Scientist: The target is a DUF7668 domain-containing protein from Gammaproteobacteria: MIIEPRAVKDEESAHPIAGSWRPIFRDVVKAFAEDDFELSQVVPGVAPVDPSIASQNRAYVRNYGELLVELPEDTWATSCAQWMGQHWEVLVDLYIKGEGASDLVLTGHINELNGKPQFTVGLIYVP

The starting binder is a nanobody: QVQLQESGGGLVQPGGSLRLSCAASGRLPLFRFMSWFRQAPGKEREFVATASLLSDKTFYADSVQGRFTVSRDNAKNTVYLQMNSLKPEDTAVYYCAIERSRSEDGRAAYWGQGTQVTVSS

Structure prediction before any mutation:
């Protein structure tokens, strides 16, 4: 039996991405890998993407010069979330074709809406 | 505000050992790695080792691989650098850093004040 991490409300430190949230991030990054930074088809658990954020993310990834791939299991060892008092901020490490791990990070935040997580897409960039 | 405190530096003979500690305190938003860098007189600051704060992953510079070991105490936000088989070229000020994303080029957001390690006969 594999025990996946739970969401942790700890303002002092970051924790691994909750197991129940991981499908949300996989679906988002799969769409981005297909050049759909707007999430033009609805992705469950994700707020509508700000058009300015979508445009900036497409441009940044294009200028980075590599192709994003779907999130592998390895991302969960380093990706994190931290409770900020009313929401979690997240960092999700992105992977690229041919090199595996990249310097690119997907940012954003998670709110609880009616007991369910909702992800708001932030910027992709190299920290 | 994050505060980093290094300790454990000193004078040691070639072939000796030394253990450095770095304790982090304060609010640590989205920090995932604690790293050691060092700077010898007249040289650029260089990467030594990194410990993940979320997993058992560690990373080492080639020059210290097999001689230095980084470890952490999860309960205290403290990382240790065990330095064995020390050489005169390991002489430097050792800095700890805390990072949101690992980098070997010293782009860390927060740095300690450093602790001197001197290896000489």
């Amino acid at each position: 039996m594999i025990i996946e991490p739970r969401a942790v409300k700890d303002e002092e430190s970051a924790h691994p991405i909750a197991g129940s949230w991981r499908p949300i991030f996989r679906d988002v990054v799969k769409a981005f890998a297909e050049d759909d930074f707007e999430l033009s088809q609805v992705v469950p658990g994700v707020a509508p993407v700000d058009p300015s954020i979508a445009s900036q993310n497409r441009a940044y990834v294009r200028n980075y010069g590599e192709l994003l791939v779907e999130l592998p299991e390895d991302t969960w060892a380093t990706s994190c979330a931290q409770w900020m008092g009313q929401h979690w901020e997240v960092l999700v490490d992105l992977y690229i074709k041919g090199e595996g791990a990249s310097d690119l990070v997907l940012t954003g935040h998670i709110n609880e809406l009616n007991g369910k997580p909702q992800f708001t897409v932030g910027l992709i960039y190299v920290p | 505000q994050v505060q980093l405190q290094e300790s454990g530096g000193g004078l040691v003979q070639p072939g000796g050992s030394l253990r450095l500690s770095c304790a982090a305190s304060g609010r640590l938003p989205l920090f995932r790695f604690m790293s050691w860098f060092r700077q010898a007189p007249g040289k650029e600051r260089e990467f030594v080792a990194t410990a993940s704060l979320l997993s058992d992953k560690t990373f080492y510079a080639d020059s210290v691989q097999g001689r230095f070991t980084v470890s952490r105490d999860n309960a205290k936000n403290t990382v240790y650098l065990q330095m064995n088989s020390l050489k005169p070229e390991d002489t430097a000020v050792y800095y700890c850093a805390i990072e949101r994303s690992r980098s070997e080029d010293g782009r860390a957001a927060y740095w300690g004040q450093g602790t001197q390690v001197t290896v000489s006969s």

Where do they meet?

Colleague: Around target strand residues C80, Q82, E89, L91 and D93, with helix residues A77 and T78 and loop residues including H15 and P127. Nothing here is measured; structures and binding outcomes alike are computed. Numbering is sequential along each chain, with no antibody scheme. Each variant is compared with the template, the best design so far.

Scientist: What does L28N+L54D do in the binder?

Colleague: It ranks far lower, with no reliable placement. Binder L28 in CDR1 only grazes the target, whereas L54 in CDR2 rests against target H15 and C80. A charge may suit that patch poorly, though neither replacement is isolated.

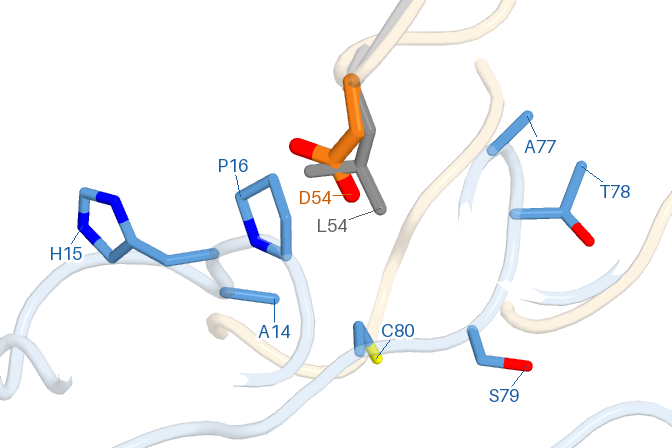
L54D overlaid on the template pose near target H15 and C80, with the old side chain gray, the new orange and target residues blue. Each close-up shows one of several predicted models, with close polar atoms joined by dashes; only those that persist from model to model count as bonds in the text.

Scientist: And R32D+L54I?

Colleague: The calculation strongly disfavors it and finds no convincing complex. Binder R32 in CDR1 forms a salt bridge with target D93, hydrogen-bonds to the T78 backbone and lies against T78, C80 and L91. Aspartate would face a like charge, a likelier culprit than the conservative L54I.

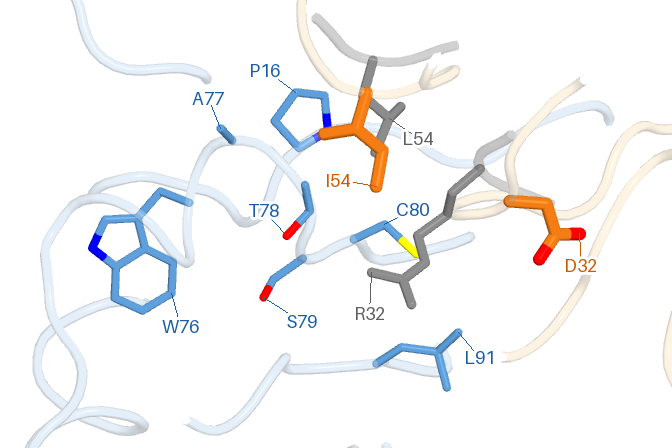
R32D+L54I on the template pose near target T78, C80 and L91.

Scientist: What about F31L+L54V?

Colleague: It ranks higher and becomes the template. Binder position 31 in CDR1 skims target A14 either way. The smaller V54 keeps target H15 and trades C80 for A14, while binder P29 gains contact with target M84. The loops may settle better, through either replacement.

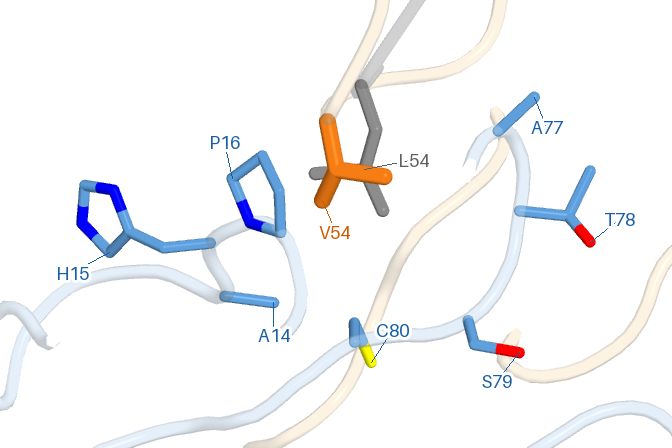
L54V beside target A14, H15 and C80.

Scientist: How does F33N+S52G fare?

Colleague: By the model, it is far less likely to bind, and its placement is uncertain. Binder F33 in CDR1 covers target T78, while S52 in CDR2 brushes target A77. Losing the aromatic surface, or loosening the loop with glycine, could be responsible.

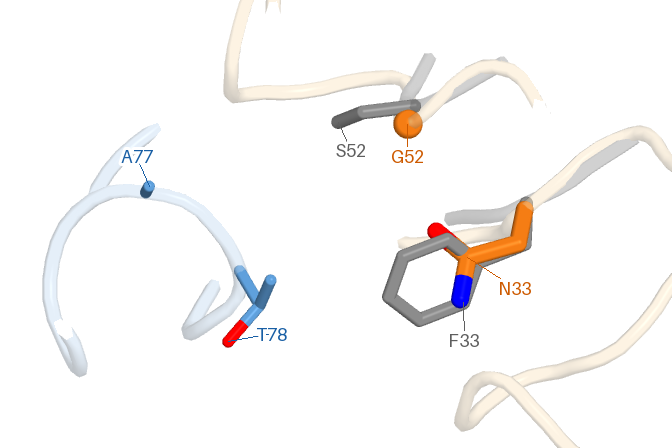
F33N+S52G on the template pose near target A77 and T78.

Scientist: And R32I+A108W?

Colleague: It ranks far worse, without a dependable pose. Isoleucine cannot reproduce arginine's salt bridge to target D93. Binder A108 in CDR3 has no persistent target contact, but a bulky tryptophan might also disturb its loop.

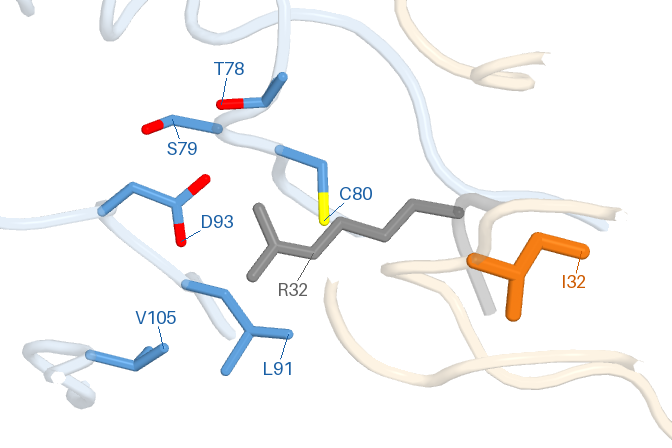
R32I on the template pose near target T78, L91 and D93.

Scientist: What happens with L31I+V54T?

Colleague: It is heavily disfavored by the calculation, and no clear arrangement emerges. Binder L31 hardly reaches target A14, while V54 sits against target A14 and H15. Threonine's hydroxyl may suit that contact poorly, or isoleucine's branching may strain CDR1. The contacts don't explain so large a drop.

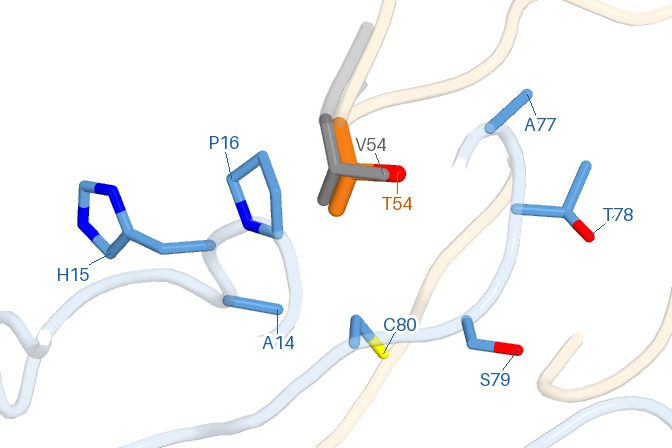
V54T beside target A14, H15 and P16.

Scientist: And R27L+L30K, both in CDR1?

Colleague: That pair ranks much lower and cannot be placed reliably. Binder R27 forms a salt bridge with target E12, which leucine cannot do. Binder L30 lies against target Q82, E89 and L91, its backbone hydrogen-bonded to Q82. Lysine may fit there less snugly, despite the nearby glutamate.

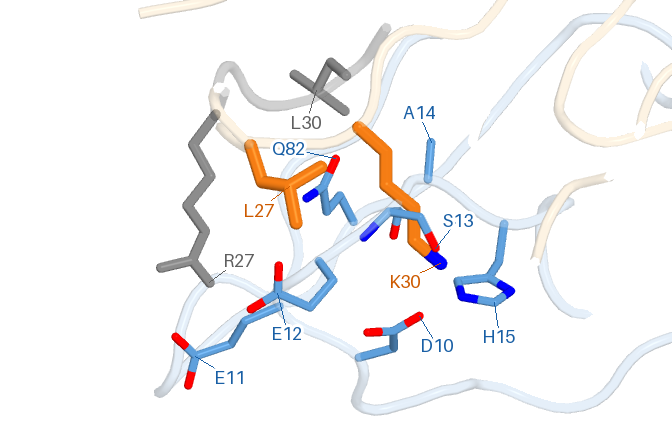
R27L+L30K on the template pose near target E12 and Q82.

Scientist: What about S52A+K57A?

Colleague: The calculation favors it, so both replacements carry forward. These CDR2 positions only graze target A77, before and after. Small nonpolar side chains may suit that neighbor, but the contacts offer no clear explanation.

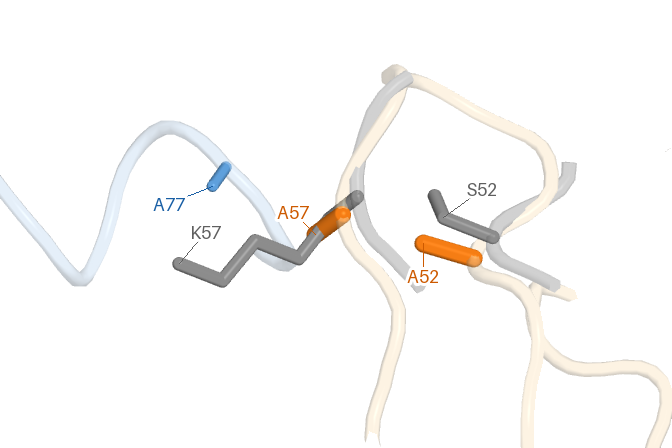
S52A+K57A beside target A77.

Scientist: And E99S+R100L in CDR3?

Colleague: It ranks better and is the new template. Binder R100 only skims target L91, whereas L100 rests on target P127, a contact binder S101 gives up. Binder R102 gains contact with target D93 and Y95, hydrogen-bonding to the latter. Leucine against proline is a plausible hydrophobic gain, though E99S, with no lasting contact either way, could help indirectly.

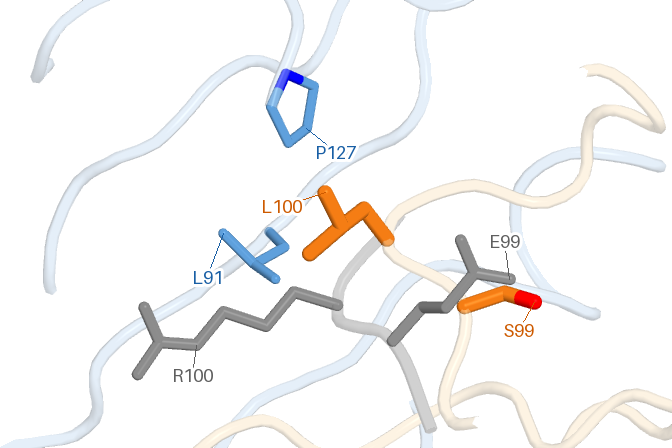
E99S+R100L with target L91 and P127.

Scientist: How does L30R+D105E do?

Colleague: It ranks far lower. Binder R30 loses leucine's contacts with target E89 and L91 and the backbone hydrogen bond to Q82. In CDR3, binder D105 sits near the like-charged target D103, which E105 only brushes. Other contacts shift too, but the loss at position 30 seems the likeliest cause.

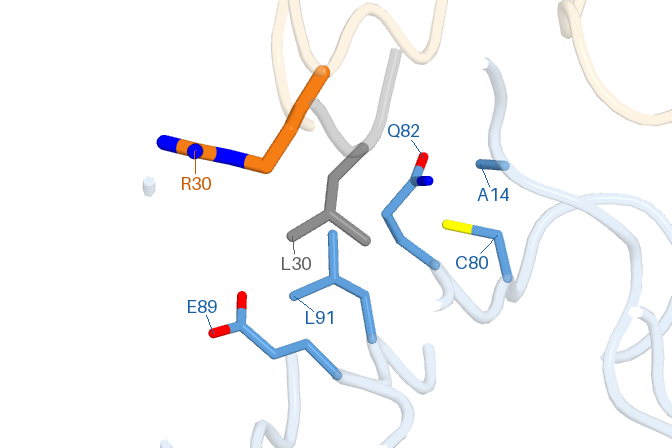
L30R with target Q82, E89 and L91.

Scientist: And L30I+V54P+R107K?

Colleague: Binding is much less likely, by the model, and the pose is unresolved. Isoleucine reshapes the side chain facing target L91. Proline constrains CDR2 where valine meets target A14, H15, P16 and T78. Lysine may miss the hydrogen bond from binder R107 in CDR3 to the target P127 backbone. Any could matter.

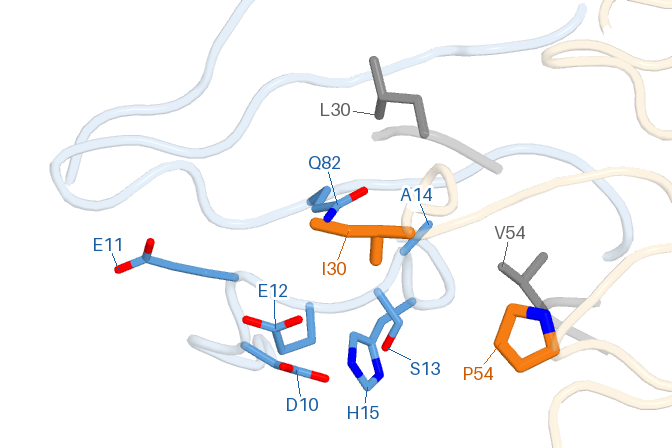
L30I+V54P on the template pose near target A14, H15 and Q82.

Scientist: What does L30Y+R32N+S55I give?

Colleague: A far worse ranking, with no trustworthy pose. Tyrosine may crowd leucine's site, and asparagine lacks the charge to pair with target D93. Binder S55 in CDR2 hydrogen-bonds to the target A77 backbone, which an isoleucine side chain cannot do.

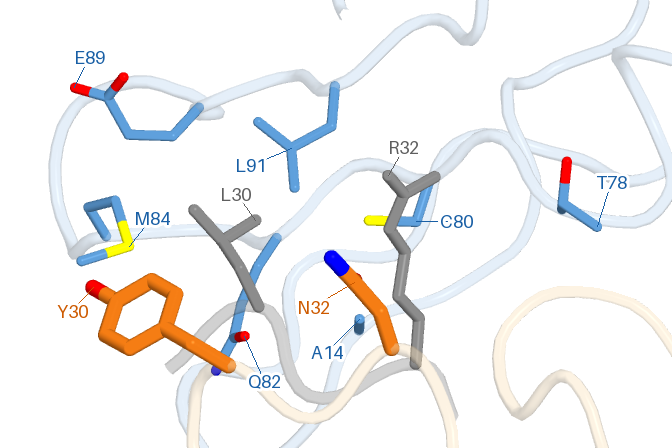
L30Y+R32N on the template pose near target T78, Q82 and L91.

Scientist: And L30R+S55I?

Colleague: The calculation strongly disfavors it, leaving the placement uncertain. It probably disrupts both leucine's fit against target E89 and L91 and serine's bond to target A77. The cost of S55I alone remains unknown.

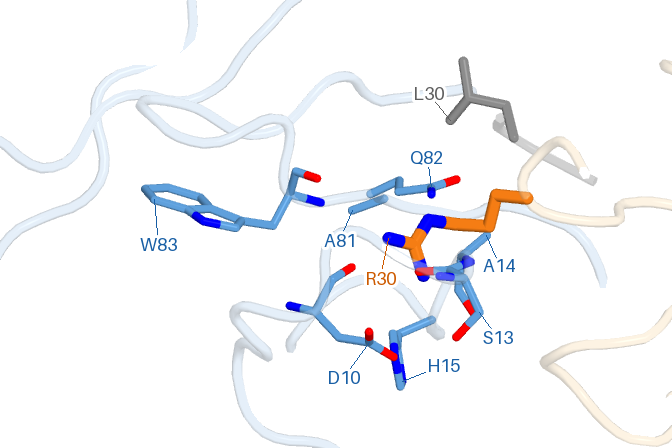
L30R on the template pose near target A14 and Q82.

Scientist: What about L28S+A52T+S103G?

Colleague: It is more likely to bind, by the model, and becomes the template. Binder position 28 stays disengaged, T52 now brushes target T78 as well as A77, and G103 in CDR3 drops a faint contact with target D103. Binder V54 gains target C80, while binder R102 stops leaning on target D93 and Y95. These mixed shifts reveal no single cause.

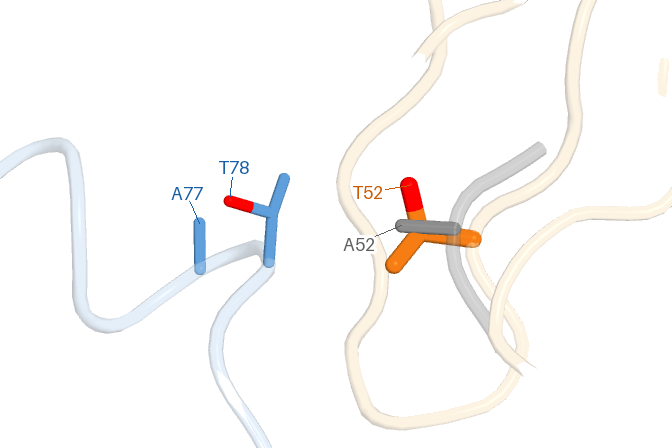
A52T beside target A77 and T78.

Scientist: And R27W+T52D?

Colleague: This variant ranks much worse and has no settled pose. Tryptophan forfeits the salt bridge to target E12, and aspartate brings a charge beside target A77 and T78, neither of which can balance it. Either could account for the drop.

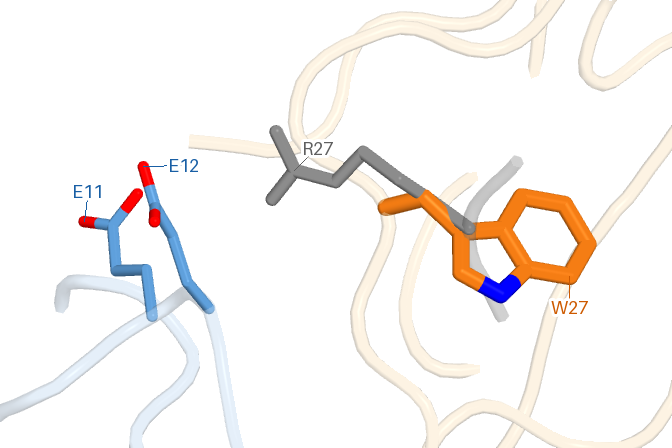
R27W with target E11 and E12.

Scientist: How about V54L+D105H?

Colleague: It ranks about the same, so the template stays. Leucine meets target A14, H15, P16 and C80, just as valine does. Histidine removes the like-charge pairing with target D103 and only grazes it, with no evident net benefit in this combination.

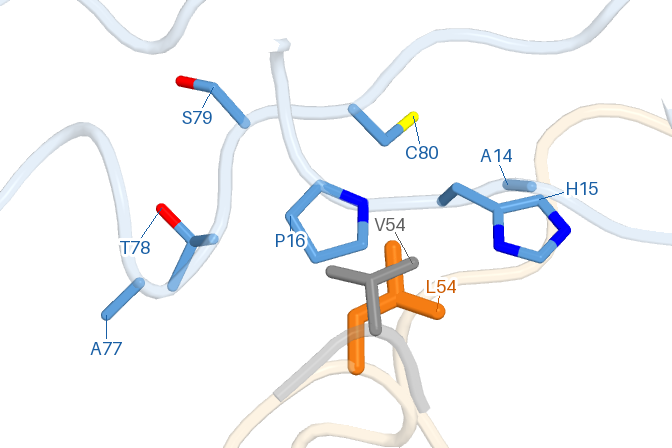
V54L beside target A14, H15, P16 and C80.

Scientist: And R32S+L100Y?

Colleague: It ranks far lower, with no credible complex. Serine has neither arginine's reach across target C80 and L91 nor its charge for D93. Tyrosine may also be too bulky where leucine meets target P127.

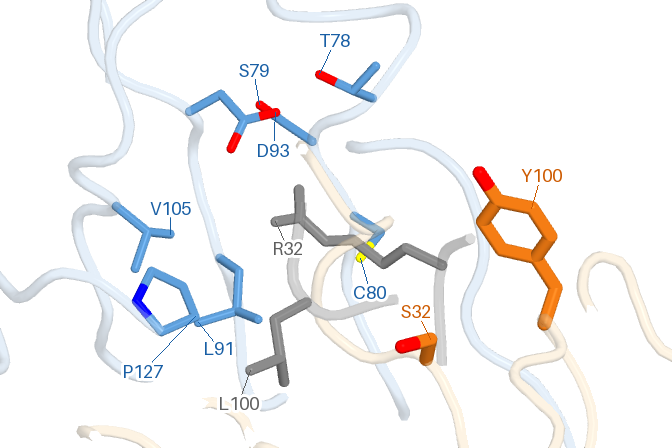
R32S+L100Y with target C80, L91, D93 and P127.

Scientist: Which design is best overall?

Colleague: The one carrying L28S+F31L+S52T+L54V+K57A+E99S+R100L+S103G, which ranks far higher than the start and has a confidently predicted interface: QVQLQESGGGLVQPGGSLRLSCAASGRSPLLRFMSWFRQAPGKEREFVATATLVSDATFYADSVQGRFTVSRDNAKNTVYLQMNSLKPEDTAVYYCAISLSRGEDGRAAYWGQGTQVTVSS

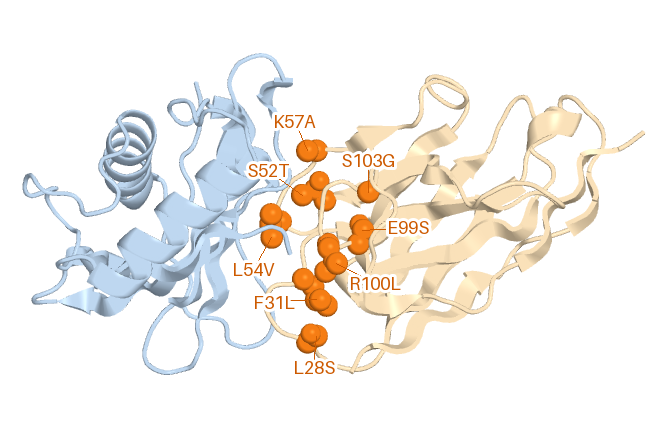
The final complex, with the target pale blue, the binder pale orange and side chains differing from the start as orange spheres.

Scientist: So what does this target want from a binder?

Colleague: The predictions favor keeping the CDR1 contacts: leucine at 30 against target Q82, E89 and L91, arginine at 32 for target D93 and the T78 backbone, arginine at 27 for target E12, and an aromatic ring at 33 on target T78.

In CDR2, they favor valine or leucine at 54 against target A14, H15, P16 and C80, with binder S55 bonding to the target A77 backbone and binder F59 resting on target T78. In CDR3, the favored design meets target P127 with a hydrophobic leucine at 100 and a hydrogen bond from arginine at 107.

They disfavor variants that remove those CDR1 arginines, replace binder L30 or F33, or put aspartate, threonine or proline at 54. Because replacements always come in combination, each preference is an inference. The predicted gains come from keeping the CDR1 anchors while adjusting nonpolar contacts and the lightly engaged positions around them.